# Reading a Designed Interface, One Edit at a Time

The target is a transposase of the PD-(D/E)XK nuclease family from Dorea, or possibly one domain of it. The family takes its name from a conserved motif found in many DNA-cutting enzymes.

Target sequence: MNQRKSLKELNLLDKFLFDEAMDDQENVKTMLDIIFLNTRGKHPELVSPELIELLKYMERSTDEVSGECKSKRIQEMHRRVCQIKASEKTEVKYMQAWEEQIMIRQEGITEGRIEGEKIGRLRGKRELLEKLSDKFSIEQISEMLEIDISELKNIMKEIQNEKYL

The binder is a minibinder of 77 residues built from three helices. Helices 1 and 2 supply most of its contacts, and helix 3 adds a few more.

Starting binder sequence: SEEEEEIEEIGRRIIEAYRSLKPMYKAAKDGPEEDRQNIANAAVVLIRLSRHKAPKLSSKADEIRNAYIDLMREILR

The predicted pose of the binder on its target:
């Protein structure tokens, strides 16, 4: 059982903090503005510095990373994220969500038939998963396909074993 | 209402963002790996946002899903 991160240790890519932050429409607008404006430039092949800053901030949502950003929009979003992290109401909500996640995990383990069917569908896409693993990290694949990382690791290990048999 | 208009605008912008990332990724295939990784990470963020807002965007669910599939096809090509 992994030890829980505190609310203050969460980054914007962590599901709980992401969901809390995106309830604020100003944060939603910031995300969409940075992603959308990057794609409307005269040079669509160029990834904007502001998008790079956003991605970096989401991986490490700290005062240090925010202070290194030139984007005032990202700095303003960080201020709103800090307000979320300082809220006692949010802390209680976070503890409750963590507790619920542990209970769901235990139920998922005991329902092995459902997990077997899900794994079977992913084996049918073996070639696709091999191509993805050549291009992307397991974390990216997990997010893109909505597959839990531990289960994705098991599927990839089974594919590897079959390949050498 | 003003709230309904904002939700509709968010839905349109999500669809537009998906549709914009596709040609951006296609153009990046001849460029540095870092660009492709940055675009893939932007797609991950957009996917997370789409899922978070999905209950309020039910009227656009099919269009959002189709845009997501189109982007995934390009990334996987």
């Amino acid at each position: 059982m992994n030890q829980r991160k505190s609310l203050k240790e969460l980054n914007l890519l962590d599901k709980f903090l992401f969901d809390e932050a995106m309830d604020d429409q100003e944060n939603v607008k910031t995300m969409l503005d940075i992603i959308f404006l990057n794609t409307r430039g005269k040079h669509p092949e160029l990834v904007s510095p502001e998008l790079i800053e956003l991605l970096k901030y989401m991986e490490r949502s700290t005062d240090e990373v925010s202070g290194e950003c030139k984007s005032k929009r990202i700095q303003e979003m960080h201020r709103r994220v800090c307000q979320i992290k300082a809220s006692e109401k949010t802390e209680v909500k976070y503890m409750q969500a963590w507790e619920e996640q542990i209970m769901i995990r235990q139920e998922g383990i005991t329902e092995g038939r459902i997990e077997g069917e899900k794994i079977g569908r992913l084996r049918g896409k073996r070639e696709l998963l091999e191509k993805l693993s050549d291009k992307f990290s397991i974390e990216q694949i997990s997010e893109m396909l909505e597959i839990d990382i531990s289960e994705l690791k098991n599927i990839m290990k089974e594919i590897q074993n079959e390949k050498y048999l | 209402s003003e709230e309904e208009e904002e939700i509709e605008e968010i839905g349109r912008r999500i669809i537009e963002a998906y549709r914009s990332l596709k040609p951006m990724y296609k153009a990046a295939k001849d460029g540095p790996e870092e660009d492709r990784q940055n675009i893939a990470n932007a797609a991950v963020v957009l996917i997370r946002l789409s899922r978070h807002k999905a209950p309020k965007l039910s009227s656009k669910a099919d269009e959002i899903r189709n845009a997501y599939i189109d982007l995934m096809r390009e990334i996987l090509r």

The site on the target is mostly helical. Its greasy residues include Val28, Leu32, Ile35, Phe36, Leu51, Leu55 and Met58, with Phe136 further along the chain. Among them sit polar and charged groups such as Asp19, Gln25, Lys29, Asp33, Lys135 and Glu143, so a binder here has to satisfy both kinds of chemistry.

Every structure and every outcome below is computed by a model, not measured at the bench. Each variant is compared with the baseline, the best design so far.

## 1. Ala40Met/Leu76Val

The first variant changes two greasy positions. In the starting design, Ala40 on binder helix 2 rests against target Phe136, while Leu76 on helix 3 sits against target Leu128 and Leu132.

By the score, this variant is level with the baseline, which stays in place. Met40 still meets Phe136, and Val76 keeps both leucines while adding contact with Lys131. One greasy side chain has replaced another at each position, which may be why so little changes.

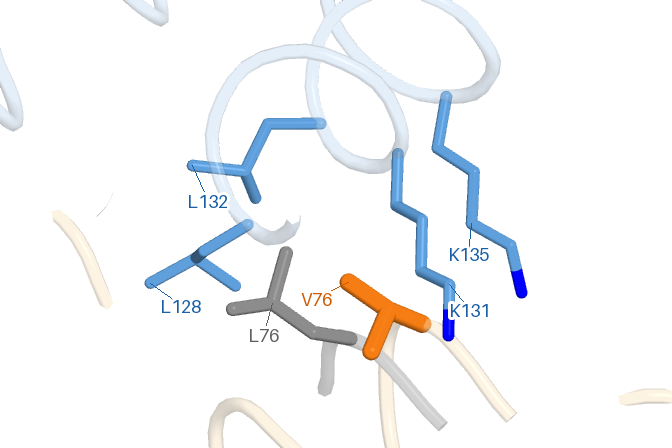
Close-up of Leu76Val, with the old side chain in gray, the new one in orange and target residues Leu128, Lys131, Leu132 and Lys135 in blue. Dashes in these pictures mark polar contacts in a single prediction; the discussion ignores those that don't recur across predictions.

## 2. Tyr25Phe/Asn41Ser/Leu46Glu/Leu76Gln

Four edits come together here. On the binder, Tyr25 (helix 1) makes slight contact with target Phe136, and Leu46 (helix 2) does the same with target Leu32. Asn41 (helix 2) touches target Leu55 and hydrogen-bonds to target Gln140. Leu76 (helix 3) rests against target Leu128 and Leu132.

The variant is computed to be strongly unfavorable, so the baseline is kept. Phe25 and Gln76 have no lasting contact with the target, Ser41 keeps Leu55 but loses the hydrogen bond, and Glu46 only grazes Leu32 and Ile35. Elsewhere, the salt bridge from binder Glu6 to target Lys29 disappears. Placing polar groups near greasy target residues probably hurts, though the four edits can't be separated.

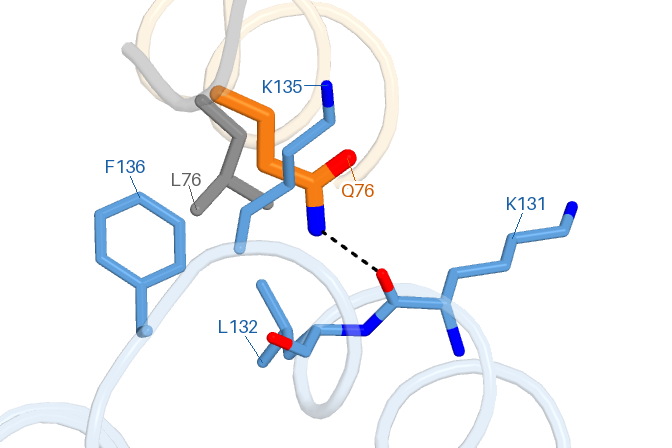
Close-up of Leu76Gln, with the old binder laid onto the new pose, beside target residues Lys131, Leu132, Lys135 and Phe136.

## 3. Ser20Val/Ala40Val/Val45Lys/Pro55Glu

This variant again starts from the original binder. Ser20 on helix 1 touches target Thr39 and hydrogen-bonds to it. On helix 2, Ala40 meets target Phe136, Val45 sits against target Met31 and Met58, and Pro55 has no lasting contact.

The modelled interaction gets much weaker, and the baseline stands. Val20 swaps Thr39 for Phe36, Val40 keeps Phe136, and Glu55 remains free of the target. Lys45 gains a salt bridge with target Glu143 but loses Met31, while binder Arg51 loses its own salt bridge with target Glu146. A charged group in a greasy spot is a plausible cost, but no single edit can be blamed.

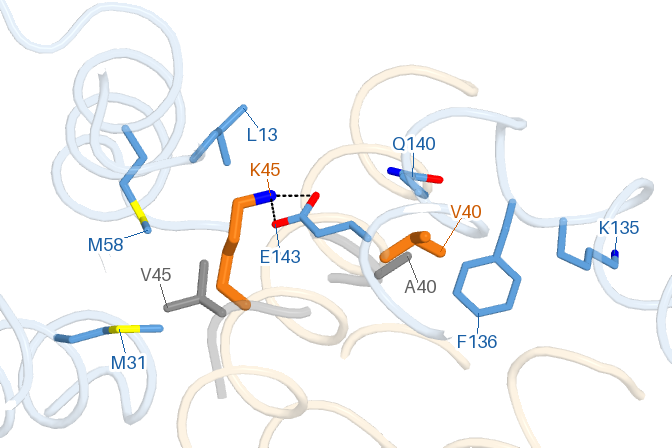
Close-up of Val45Lys and Ala40Val, with target residues Leu13, Met31, Met58, Lys135, Phe136, Gln140 and Glu143.

## 4. Ile39Leu/Arg77Lys

Binder Ile39, on helix 2, rests against target Val47. Arg77, in the loop at the end of the chain, forms a hydrogen bond to target Lys135 through its backbone.

The result is a tie, and the baseline does not change. Leu39 still covers Val47, as expected from a side chain of the same size and greasiness. Lys77 has only slight contact with Lys135, and the backbone hydrogen bond is gone, with no visible penalty in the prediction.

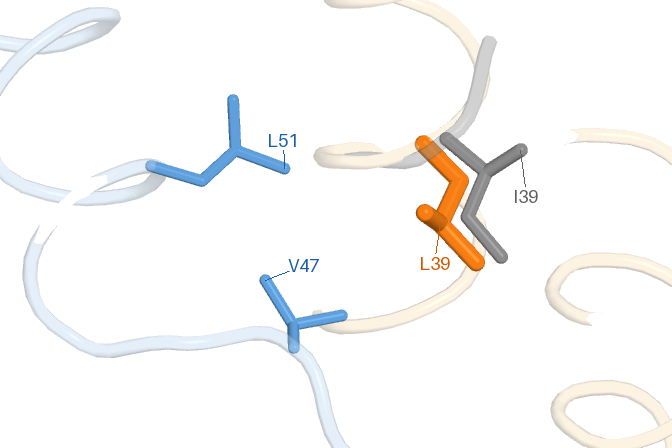
Close-up of Ile39Leu, with target residues Val47 and Leu51.

## 5. Ile7Tyr/Arg51Asn

Ile7, on binder helix 1, has no lasting contact with the target. Arg51, on helix 2, is busy: it forms a salt bridge with target Glu146 and hydrogen-bonds to the backbone of target Glu143.

This variant outperforms the baseline in silico, and both edits are carried forward. Tyr7 now hydrogen-bonds to target Gln25, and the unchanged binder Lys53 also gains a hydrogen bond to Gln25. Asn51 makes only light contact with Glu143 and Glu146. The new polar contacts at Gln25 may outweigh the lost salt bridge, but the pair was tried together, so the gain can't be assigned to either edit.

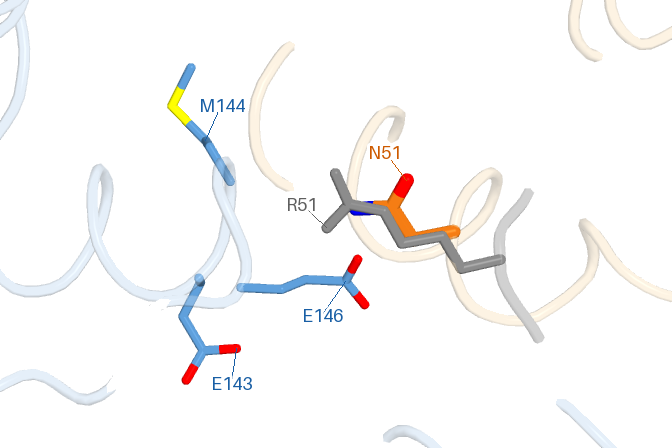
Close-up of Arg51Asn, with target residues Glu143, Met144 and Glu146.

## 6. Ala17Val

This single edit is on binder helix 1, where Ala17 lightly touches target Leu32 and Ile35.

The variant ranks about even with the new baseline and is not adopted. Val17 makes fuller contact with Leu32 and Ile35 and reaches Phe36 as well, but the binder's modelled pose also shifts. That shift may offset the extra greasy contact.

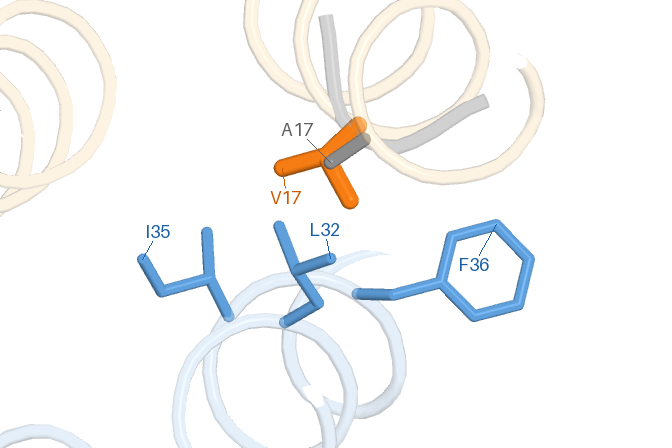
Close-up of Ala17Val, with target residues Leu32, Ile35 and Phe36.

## 7. Tyr7Gln/Ile10Thr/Glu16Asp/Asn41Glu

Three of these edits are on binder helix 1. Tyr7 hydrogen-bonds to target Gln25, Ile10 rests against target Val28, and Glu16 lies against target Phe36. The fourth, Asn41 on helix 2, touches target Leu55 and hydrogen-bonds to target Gln140.

There is no clear difference by the score, so the baseline remains. Gln7 loses its hold on the target, but Thr10 now hydrogen-bonds to the same Gln25. Asp16 keeps Phe36, and Glu41 keeps Leu55 without the hydrogen bond. One polar contact at Gln25 may be standing in for another.

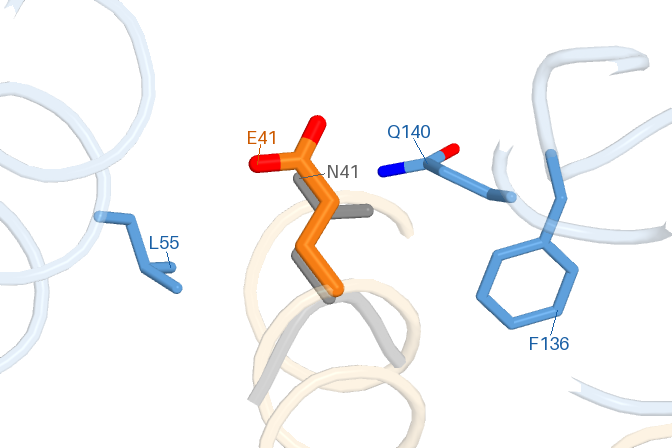
Close-up of Asn41Glu, with target residues Leu55, Phe136 and Gln140.

## 8. Asp35Gln

Asp35, near the start of binder helix 2, sits against target Val47.

Exchanging it for glutamine leaves the prediction essentially unchanged, and the edit is not kept. Gln35 rests against target Leu46 instead. Nearby, binder Met24 picks up Val47 while binder Asn38 lets go of Leu55. These small gains and losses may simply cancel.

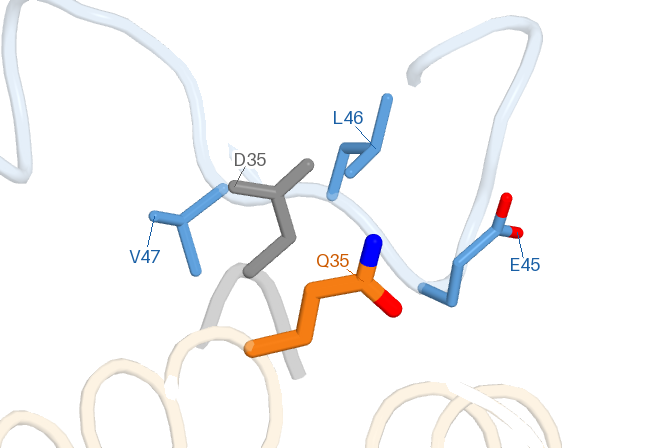
Close-up of Asp35Gln, with target residues Glu45, Leu46 and Val47.

## 9. Val45Ser/Ile47Phe/Arg48Gln/Leu49Arg

All four edits fall within one short stretch of binder helix 2. Val45 touches target Met31 and Met58, and Ile47 touches target Met144. Arg48 forms a salt bridge with target Glu143 and hydrogen-bonds to the backbone of target Leu13. Leu49 nestles against target Met22, Val28 and Leu32.

The variant is far inferior by the score, and the baseline is retained. The model no longer places the binder reliably, so there are no new contacts worth interpreting. Losing the charge that pairs with Glu143 and putting a charge among greasy residues would both be expected to hurt, but their shares remain unknown.

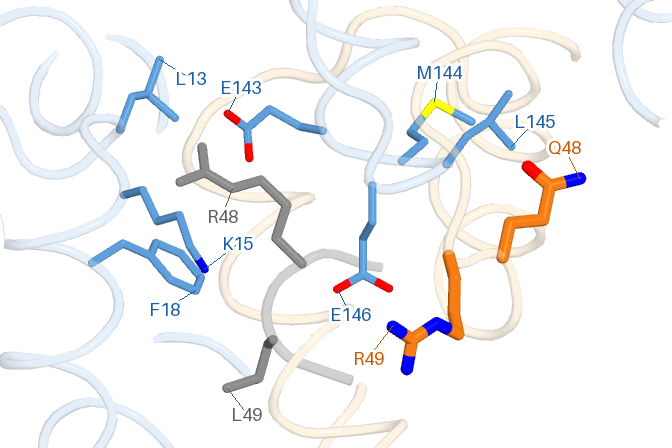
Close-up of Arg48Gln and Leu49Arg, with the variant laid onto the earlier design's pose, near target residues Leu13, Lys15, Phe18, Glu143, Met144, Leu145 and Glu146.

## 10. Met24Gln

Met24, on binder helix 1, rests against target Asn38 and Thr39.

The glutamine variant is predicted to bind better and becomes the new baseline. Gln24 keeps Thr39, and its side chain hydrogen-bonds to Asn38 and to the backbone of target Asn38, Pro44 and Leu46. Because this edit was made alone, the gain belongs to it. The likely reason is that a polar side chain suits these polar surroundings better than methionine does.

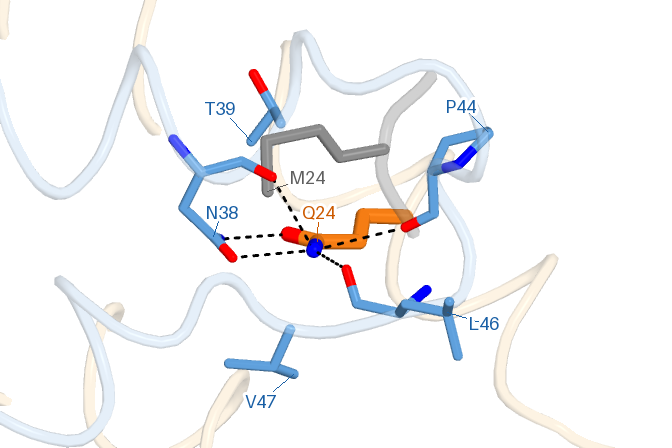
Close-up of Met24Gln, with target residues Asn38, Thr39, Pro44, Leu46 and Val47.

## 11. Glu16Asp/Ile39Pro

Binder Glu16 (helix 1) lies against target Phe36, and Ile39 (helix 2) covers target Val47.

This variant underperforms in silico, so the baseline holds. Asp16 still meets Phe36, but Pro39 only brushes Val47. The pose shifts, and Gln24 loses several of its contacts, including the hydrogen bond to the Asn38 side chain. Proline is known to disrupt helices, which makes it the likelier culprit, though the two edits were not tested apart here.

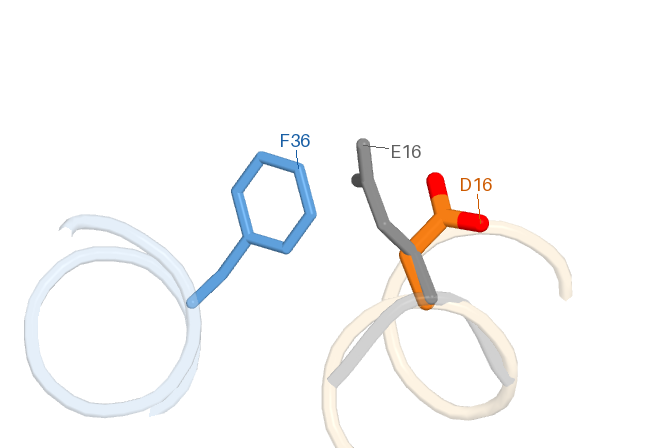
Close-up of Glu16Asp, with the old binder laid onto the new pose, beside target residue Phe36.

## 12. Ala17Val/Ser20Gly

Both edits are on binder helix 1. Ala17 lightly touches target Ile35, while Ser20 rests against target Phe36 and Thr39 and hydrogen-bonds to target Arg40.

The two designs come out nearly equal, and neither edit is carried forward. Val17 fills in against Ile35 and Phe36, whereas Gly20 retains only slight contact with Thr39. Greasy contact gained at one position may balance what is lost at the other.

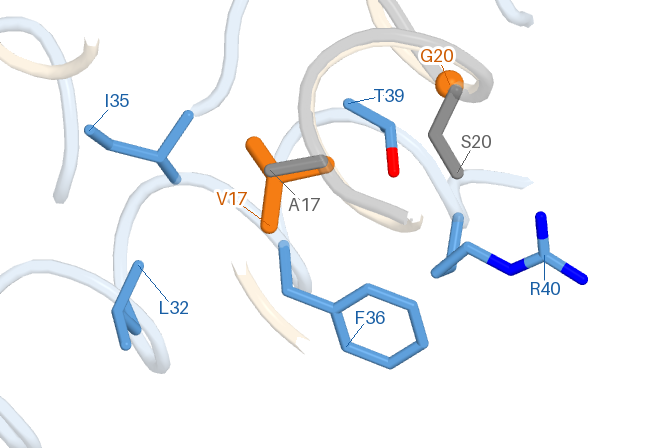
Close-up of Ala17Val and Ser20Gly, with target residues Leu32, Ile35, Phe36, Thr39 and Arg40.

## 13. Val44Glu

In the current baseline, Val44 on binder helix 2 sits against target Leu122, Glu127 and Leu128.

Changing it to glutamate makes no real difference to the prediction, and the baseline stays. Glu44 leaves those residues and lightly touches target Ser137 and Gln140. The contacts alone don't explain why losing the greasy ones costs so little.

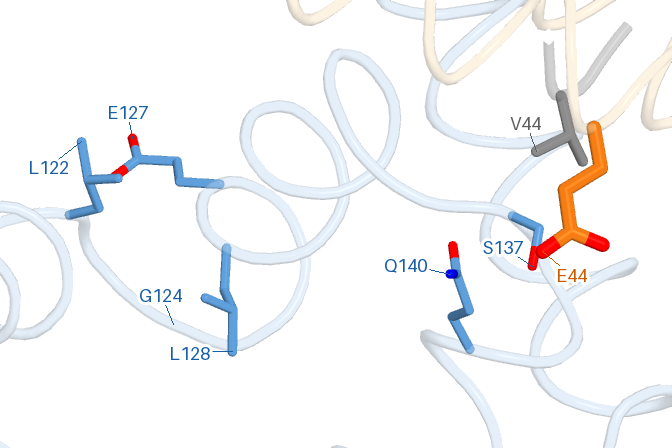
Close-up of Val44Glu, with target residues Leu122, Gly124, Glu127, Leu128, Ser137 and Gln140.

## 14. Ile14Met/Asn38His/Ala40Arg/Val45Leu

Ile14, on binder helix 1, has slight contact with target Leu32. The other three residues are on helix 2: Asn38 touches target Val47 and Leu55, Ala40 touches target Gly124, and Val45 touches target Ile35 and Met58.

The modelled interaction gets stronger, and all four edits enter the baseline. Met14 changes little. His38 adds Ile52 to its contacts, and Leu45 now meets Leu55 and Met58. Arg40 rests against Lys135 and Phe136 and hydrogen-bonds to the Lys135 backbone, despite the like charge nearby. Larger side chains making broader contact may explain the gain, but the edits share the credit.

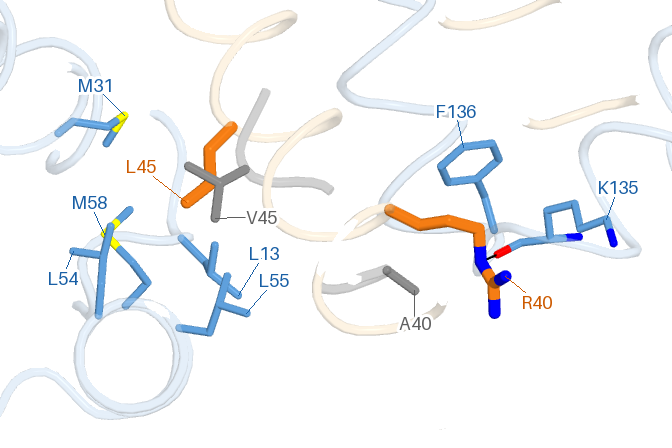
Close-up of Val45Leu and Ala40Arg, with target residues Leu13, Met31, Leu54, Leu55, Met58, Lys135 and Phe136.

## 15. Arg13Glu

Arg13, on binder helix 1, forms a salt bridge with target Asp33.

Reversing its charge gives a result on par with the baseline, and the edit is not adopted. Glu13 only grazes target Leu32, and the salt bridge between binder Glu6 and target Lys29 is lost too. Two lost salt bridges would normally suggest a penalty, so the contacts don't account for this tie.

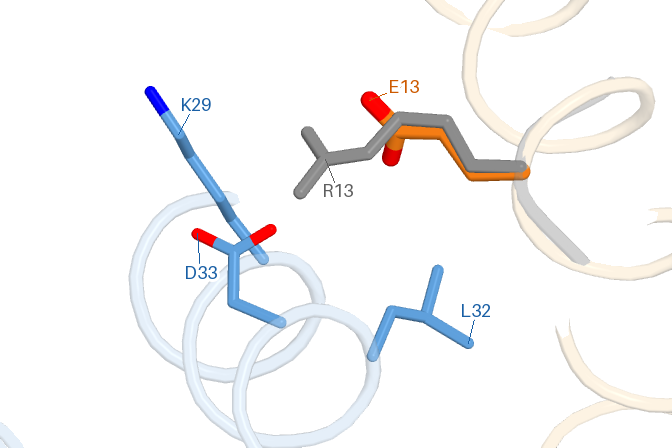
Close-up of Arg13Glu, with target residues Lys29, Leu32 and Asp33.

## The final design

The best design overall is the one from variant 14, which is predicted to bind far better than the starting binder. It carries Ile7Tyr, Ile14Met, Met24Gln, Asn38His, Ala40Arg, Val45Leu and Arg51Asn.

Final binder sequence: SEEEEEYEEIGRRMIEAYRSLKPQYKAAKDGPEEDRQHIRNAAVLLIRLSNHKAPKLSSKADEIRNAYIDLMREILR

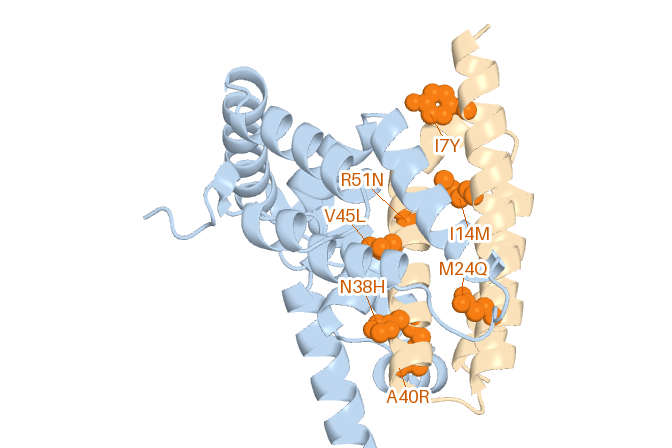
The whole final complex, with the target in pale blue, the binder in pale orange and the side chains that differ from the start shown as orange spheres.

## What this target wants from a binder

The clearest lesson is at binder position 24. The predictions favor glutamine there, facing target Asn38, Thr39 and the nearby backbone, and that edit was tested alone.

The middle of helix 2 carries much of the interface. Position 45 appears to want a greasy side chain: leucine is part of a winning set, while lysine and serine appear only in sets that fall far behind. Leu49 sits among greasy target residues and Arg48 pairs with target Glu143. Keeping both is the cautious choice, since they were changed only together and in a failing set. At position 39, isoleucine and leucine both serve against target Val47, while proline is best avoided.

Near target Gln25, a polar partner such as Tyr7 looks useful, though its benefit was never isolated. At position 40, arginine belongs to a winning set, and methionine is tolerated. On helix 3, position 76 accepts leucine or valine, while glutamine appears only in a poor combination.

Other positions are more forgiving. Single edits at 13, 17, 35 and 44 leave the prediction about level, even when contacts change. Overall, the predictions favor matching greasy with greasy and polar with polar, and they advise against proline within helix 2 or polar and charged groups placed in its greasy core.